Biochemist: The target is a DUF305 domain-containing protein from Actinomycetes.

Target sequence: MRALGTALLLAGLLTGCGASAATEPPRPEPSVSSAFNTTDRAWLQLMVPMDEQLLRVLALADKQAADPAVRRLAASITVTHRAELAQLIALRDRSGAPSTNVHAGHDMPGMMTGPEILALSNTKGAAFDRLLVKNLREHVDQSALVARSVATAGQEPAVKKLAGSIQSTRAGQRKQLAALG

Starting minibinder: MSAKEIMKKFSKLLDEYVDIYEEALKNGGKLTPEQAEKMEKLAAEMMKDVGDPDYLAQIILWRFAQRHQ

The predicted pose of the binder on its target:
């Protein structure tokens, strides 16, 4: 199992692509099934900034949302995502993946760009509600999609468990967002 | 270069890379020497613009995710 994920990304990194995961040789944990592969690390590096950005966006709802239902859902998702983010950060650190996101603000799937965040921050009322709900739906759909991929291609049991939990949480959040219309 | 620009520019190379990854998944995670060499060459080409192997790994994971929607 570890050989699949490691061989795939190691082949890419060993060809002189610059800095590599091979800077530090892999250290097997006492159980082979608990070792992080490159897919696990890539997923953690995607999810941490995705959740951090969403938490910043959700914080706008207190002042800028018109609909109390939108404010309540934003507060609920904030609680869920803070707990989730803490777990993601802990796993990222255990994995040895870098904590620096040098690609913040790039047009990565599942994230808003800097101009999109600025546009949202400058809206209020019903317009804010519509734009926030639209971006929350995108986040929920994209984060569920990539969590399913790491559940398949990842190796670390704790990563796969958290990815399964995220898929479940996102299904509930998708339902709540659909009820807001 | 944004992720969308990279994914558009390297669409063919990303699909070739993910094709090999999917074959390896079916074969117990093992790559032939030819497959490993091809993956290395594909990654090296994309790295000329991407510049960061962690970023490239994230882009590859997203391409894989999108193909299995």
């Amino acid at each position: 199992m570890r050989a699949l994920g490691t061989a795939l990304l190691l082949a890419g990194l060993l060809t002189g692509c610059g800095a590599s995961a091979a800077t530090e040789p892999p250290r097997p944990e006492p159980s082979v099934s608990s070792a992080f592969n490159t897919t696990d690390r890539a997923w953690l590096q995607l999810m941490v900034p995705m959740d951090e950005q969403l938490l910043r966006v959700l914080a706008l709802a207190d002042k800028q949302a018109a609909d109390p239902a939108v404010r309540r859902l934003a507060a609920s998702i904030t609680v869920t995502h803070r707990a989730e983010l803490a777990q993601l950060i802990a796993l990222r650190d255990r994995s040895g993946a870098p904590s620096t996101n040098v690609h913040a603000g790039h047009d990565m799937p599942g994230m808003m760009t800097g101009p999109e965040i600025l546009a949202l921050s400058n809206t209020k009322g019903a317009a804010f509600d519509r734009l926030l709900v639209k971006n929350l739906r995108e986040h929920v759909d994209q984060s569920a999609l990539v969590a399913r991929s790491v559940a398949t291609a990842g190796q670390e049991p704790a990563v796969k468990k958290l990815a399964g939990s995220i898929q479940s949480t996102r299904a509930g959040q998708r339902k709540q967002l659909a009820a807001l219309g | 270069m944004s992720a969308k620009e990279i994914m558009k520019k390297f669409s063919k190379l990303l699909d070739e890379y993910v094709d090999i990854y999917e074959e390896a998944l079916k074969n117990g995670g093992k790559l032939t020497p030819e497959q490993a060499e091809k993956m290395e060459k594909l990654a090296a080409e994309m790295m000329k613009d991407v510049g960061d192997p962690d970023y490239l790994a994230q882009i590859i994971l997203w391409r894989f995710a999108q193909r299995h929607q």

Every structure and binding outcome here is a computational prediction, and none comes from an assay.

What does D52I do?

Structural biologist: Predicted binding is far weaker. The binder's Asp52, just before its third helix, only grazes the target's His103, and the mutant has no reliable pose. Aspartate often caps the start of a helix, so the cost may be structural.

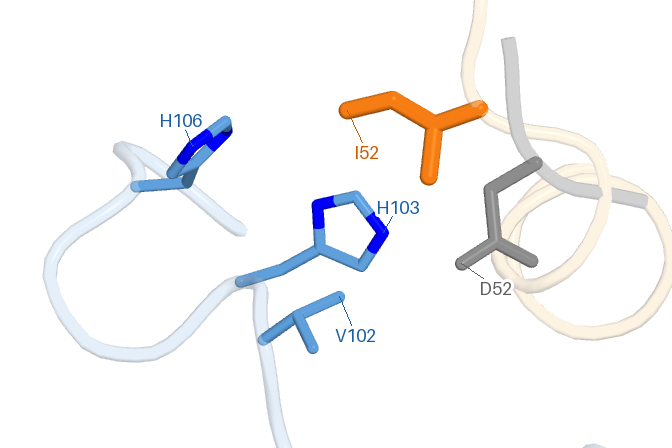
D52I overlaid on the earlier pose near target Val102, His103 and His106, with the old side chain gray, the new one orange and target residues blue. Each close-up shows one of several predicted models, with close polar atoms joined by dashes; a bond that most other predictions lack is treated as absent in the text.

Biochemist: And P53L+A65T, both in the third helix?

Structural biologist: The calculation strongly disfavors the pair. Originally Pro53 rests on the target's Leu13 and Ala65 on its Leu145, but the mutant cannot be placed with confidence. Proline suits a helix's first turn and alanine its body, though either replacement could be responsible.

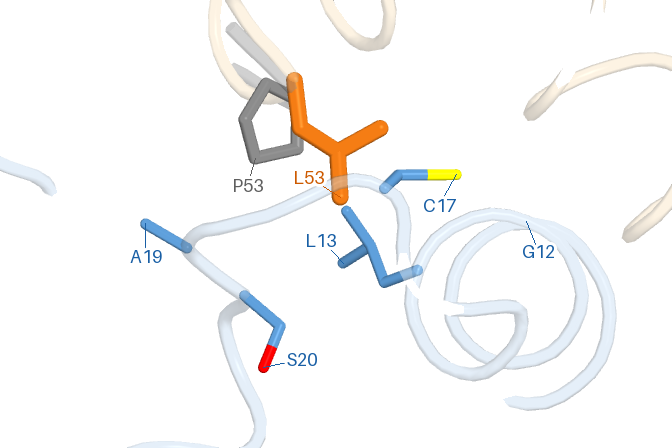
P53L overlaid on the earlier pose near target Gly12 and Leu13.

Biochemist: How does D54I+A65V fare?

Structural biologist: It is much less likely to bind, by the model. Asp54 lies against the target's Gln45 and Pro98, and Ala65 against its Leu145; after the replacements, no dependable pose emerges. Both new side chains branch near the backbone, which helices tolerate poorly, but their effects cannot be separated.

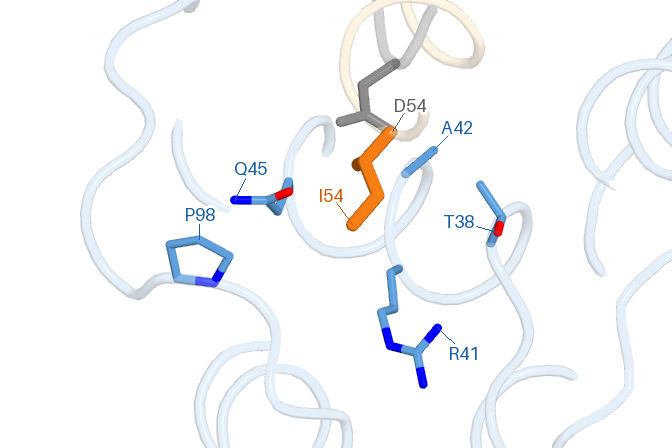
D54I with target Ala42, Gln45 and Pro98.

Biochemist: What about H68N, at the end of that helix?

Structural biologist: Predicted binding is stronger, making this mutant the current lead. His68 has a backbone hydrogen bond with the target's Arg148, which Asn68 only brushes. Elsewhere, binder Ile60 gains packing on target Leu10, while Pro53 leaves Leu13. The local contacts do not explain the improvement.

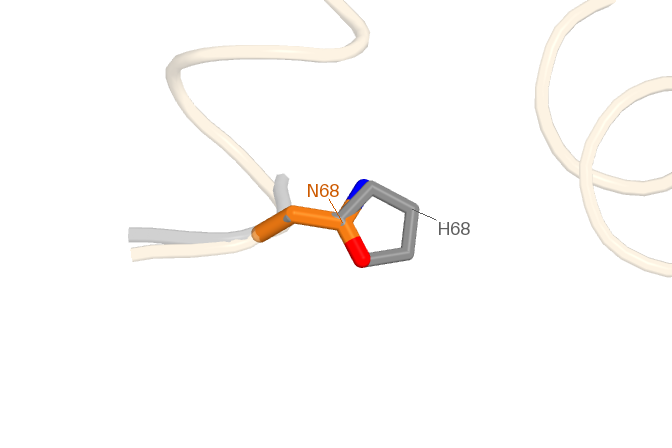
H68N, with no target residue close enough to be drawn.

Biochemist: What happens with A43F, in the second helix?

Structural biologist: This mutant is heavily disfavored by the calculation. Neither Ala43 in the current lead nor Phe43 touches the target steadily, and binder Ile60 loses target Leu10. The large ring may disturb nearby packing while adding no contact of its own.

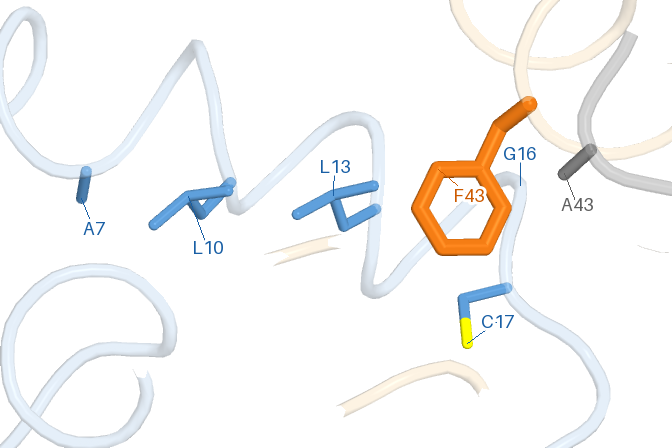
A43F with target Ala7, Leu10 and Leu13.

Biochemist: And L31A, in the loop between the first two helices?

Structural biologist: It is more likely to bind, by the model, and joins H68N in the current lead. Leu31 scarcely reaches the target's Ala11, whereas Ala31 packs against its Leu14 and forms a hydrogen bond with it, backbone to backbone. A smaller side chain plausibly lets the chains approach more closely.

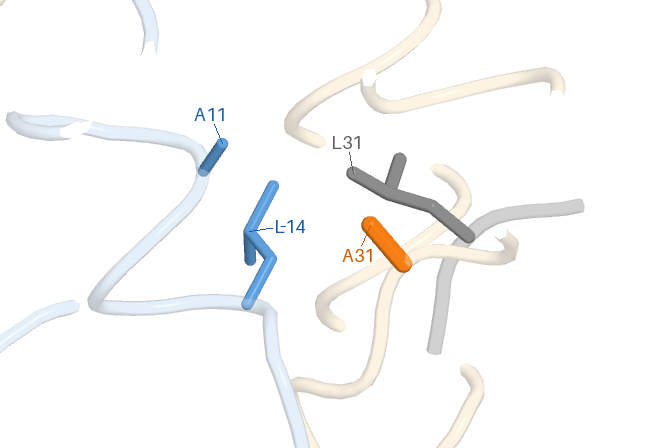
L31A with target Ala11 and Leu14.

Biochemist: What does D54A do?

Structural biologist: Predicted binding falls sharply. Asp54 packs on the target's Gln45 and Pro98, while alanine keeps only a glancing contact with Gln45. Taken with the isoleucine mutant, this suggests that the site prefers aspartate's shape and polarity to a nonpolar side chain.

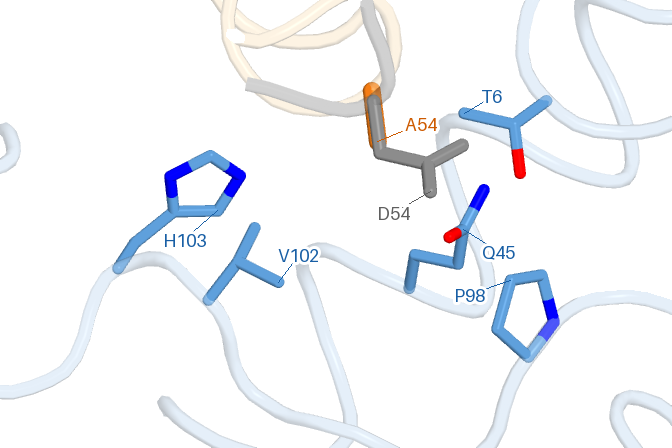
D54A with target Gln45, Pro98 and His103.

Biochemist: How about W62L, midway along the third helix?

Structural biologist: The calculation favors it, so it is carried forward. Trp62 spans the target's Leu46, Pro109, Gln142 and Val146; leucine keeps just Leu46, and neighboring binder Leu61 loses Val146. However, binder Lys4 now packs on target Pro109, Tyr17 hydrogen-bonds to the backbone of target Leu10, and Gln58 to target Asn101. Removing the bulky ring may let the rest of the binder settle better.

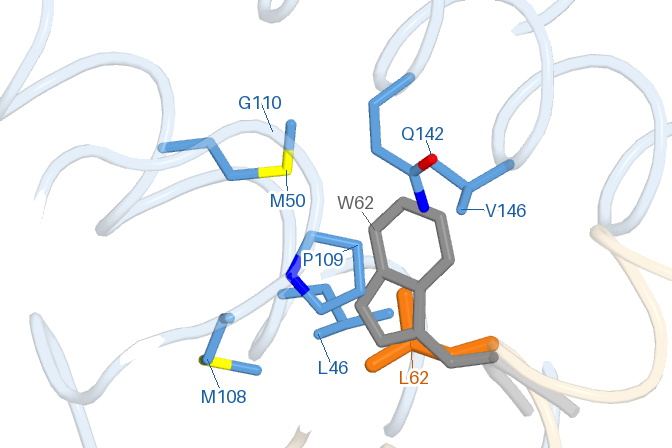
W62L with target Leu46, Pro109, Gln142 and Val146.

Biochemist: And Q58L, one turn earlier?

Structural biologist: By the model, it is far less likely to bind. Gln58 lies across the target's Ala42, Gln45 and Leu46 and hydrogen-bonds to its Asn101. Leucine retains Leu46 but otherwise meets His103 and Met108. Although the binder gains contacts with target His106, its Asp54, Leu56 and Leu61 all lose packing. This partly polar site seems to suit a slender amide.

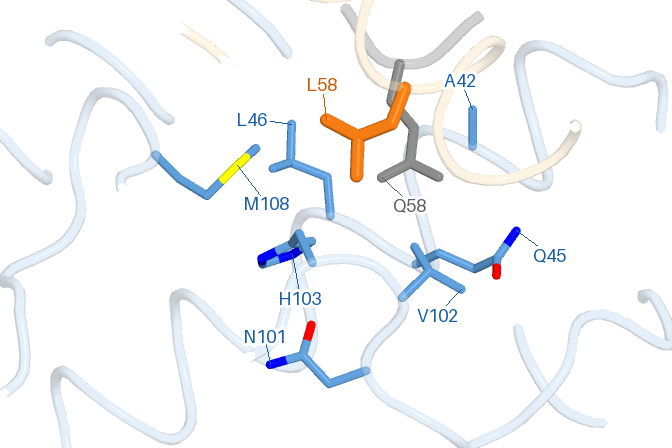
Q58L with target Ala42, Gln45, Leu46 and Asn101.

Biochemist: What comes of L25A, in the first helix?

Structural biologist: Predicted binding is weaker. Leu25 packs on the target's Ala153, which alanine appears too short to reach steadily. Binder Tyr21 also loses its hydrogen bond to target Thr39, and Asp54 and Leu56 lose packing. New hydrogen bonds to target His103 and Arg148 apparently do not compensate.

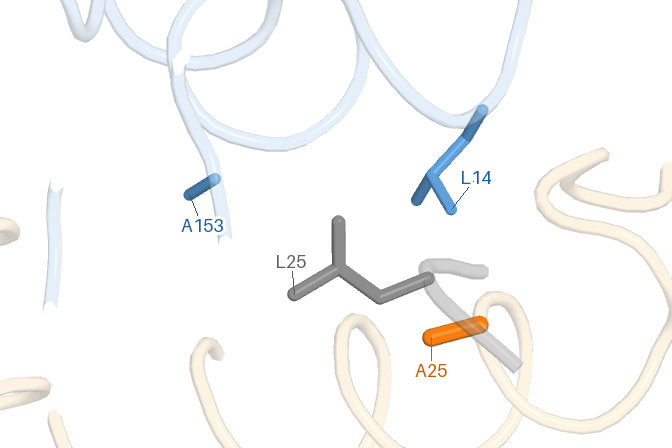
L25A with target Leu14 and Ala153.

Biochemist: Does Y55H make a difference?

Structural biologist: Predicted binding is essentially unchanged, so the current lead keeps Tyr55. Both rings pack on the target's His103, and histidine adds a hydrogen bond to it. The pose shifts, gaining a bond to target Arg148 but losing the contacts of binder Tyr17 and Leu56 with target Leu10. These changes may offset each other.

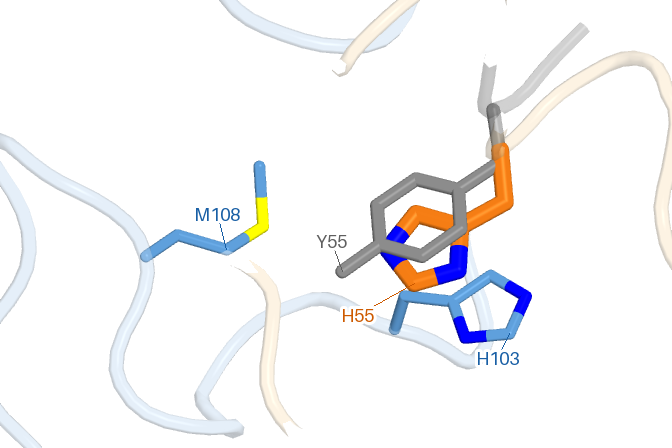
Y55H with target His103 and Met108.

Biochemist: What about Q58W?

Structural biologist: The calculation disfavors it by a wide margin. Glutamine's contacts with target Ala42, Gln45, Leu46 and Asn101 give way to an uncertain pose. Tryptophan may be too large, but since leucine also fares badly, shape and polarity probably matter too.

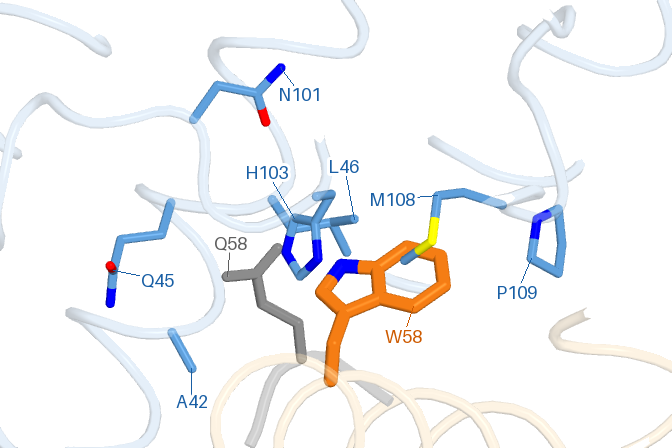
Q58W with target Ala42, Gln45, Leu46 and Asn101.

Biochemist: And L61W?

Structural biologist: Predicted binding is much weaker. Leu61 nestles against the target's Ala42, Trp43 and Leu46, and with tryptophan the model finds no convincing pose. This hydrophobic patch likely has room for leucine but not for a rigid double ring.

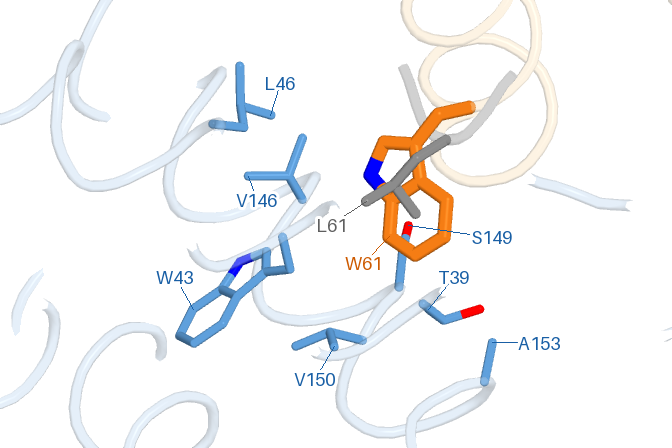
L61W with target Trp43, Leu46 and Val146.

Biochemist: How does L25I+F64Y compare?

Structural biologist: It is favored by the calculation and becomes the current lead. Both positions keep their target partners: Ala153 for Ile25, and Ser149 and Ala153 for Tyr64. As the pose shifts, binder Met1 gains a backbone hydrogen bond to target His106, and Glu40 packs on target Leu8. Tyr17 switches its backbone partner from Leu10 to Ala7, and Gln58 loses its bond to Asn101. These conservative replacements may refine the fit, but neither can be credited alone.

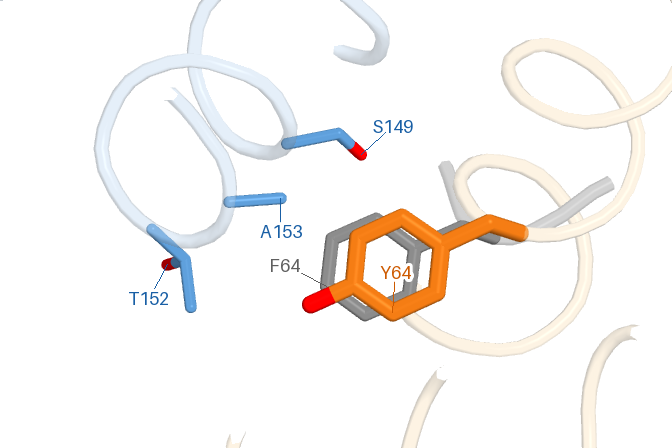
F64Y with target Ser149, Thr152 and Ala153.

Biochemist: What does Q69Y do at the binder's C-terminus?

Structural biologist: It makes the design less likely to bind, by the model. Glutamine and tyrosine both pack on the target's Leu145, so the ring finds no new partner. Binder Tyr55 loses a hydrogen bond to target His106, though the link to this distant replacement is unclear.

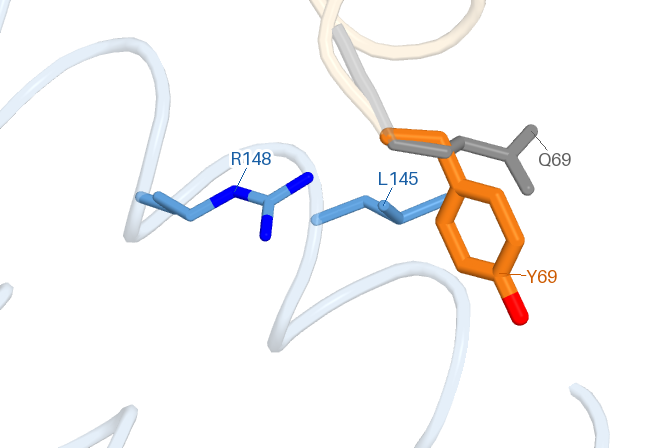
Q69Y with target Leu145 and Arg148.

Biochemist: And A36V, in the second helix?

Structural biologist: Predicted binding stays about level, and the replacement is not kept. Ala36 skims the target's Leu8, while valine makes no lasting contact. The pose shifts, and binder Tyr17, Glu40 and Pro53 lose target Ala7, Leu8 and Thr6, respectively, suggesting that those contacts contribute little.

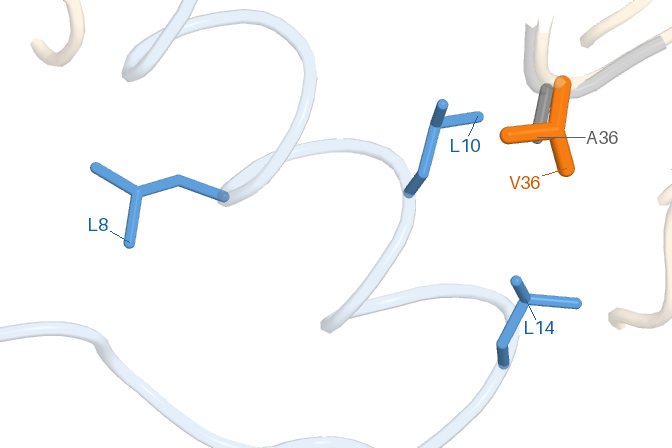
A36V with target Leu8, Leu10 and Leu14.

Biochemist: Which design is best overall?

Structural biologist: The one carrying L25I+L31A+W62L+F64Y+H68N. Its predicted binding is far stronger than the starting design's, and its interface is modelled with confidence.

Final sequence: MSAKEIMKKFSKLLDEYVDIYEEAIKNGGKATPEQAEKMEKLAAEMMKDVGDPDYLAQIILLRYAQRNQ

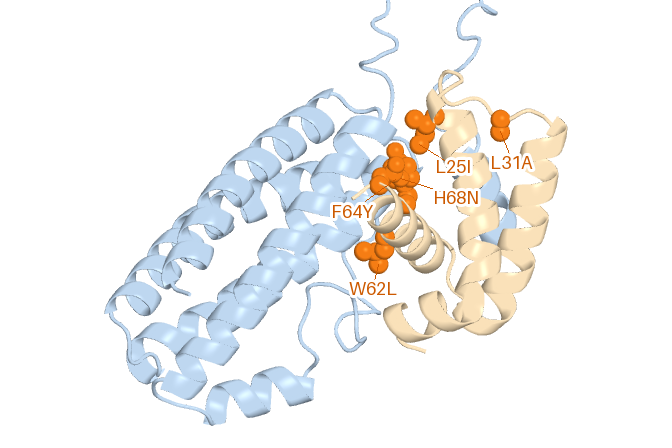
The final complex, with the target pale blue, the binder pale orange and side chains that differ from the start as orange spheres.

Biochemist: So what does this target want from a binder?

Structural biologist: The predictions favor an interface built on the binder's third helix. Asp54 and Gln58 supply polar side chains beside the target's Gln45, while leucines at 61 and 62 give moderate hydrophobic bulk against its Leu46. Position 55 accepts tyrosine or histidine against target His103. Further along, Ala65 sits on target Leu145 and Val146, and Tyr64 joins a sizable aliphatic residue at 25 on target Ala153.

Around that core, binder Lys4 forms a salt bridge with target Asp107, and Tyr21 hydrogen-bonds to target Thr39, though neither is probed by a replacement. The calculation prefers alanine at 31 and asparagine at 68. Contacts with the target's hydrophobic N-terminal stretch vary between mutants and look less dependable.

The predictions argue for keeping Asp52 and, more tentatively, Pro53 and Ala65. They argue against nonpolar replacements at 54 and 58, alanine at 25, and large aromatic rings at 43, 58, 61, 62 and 69.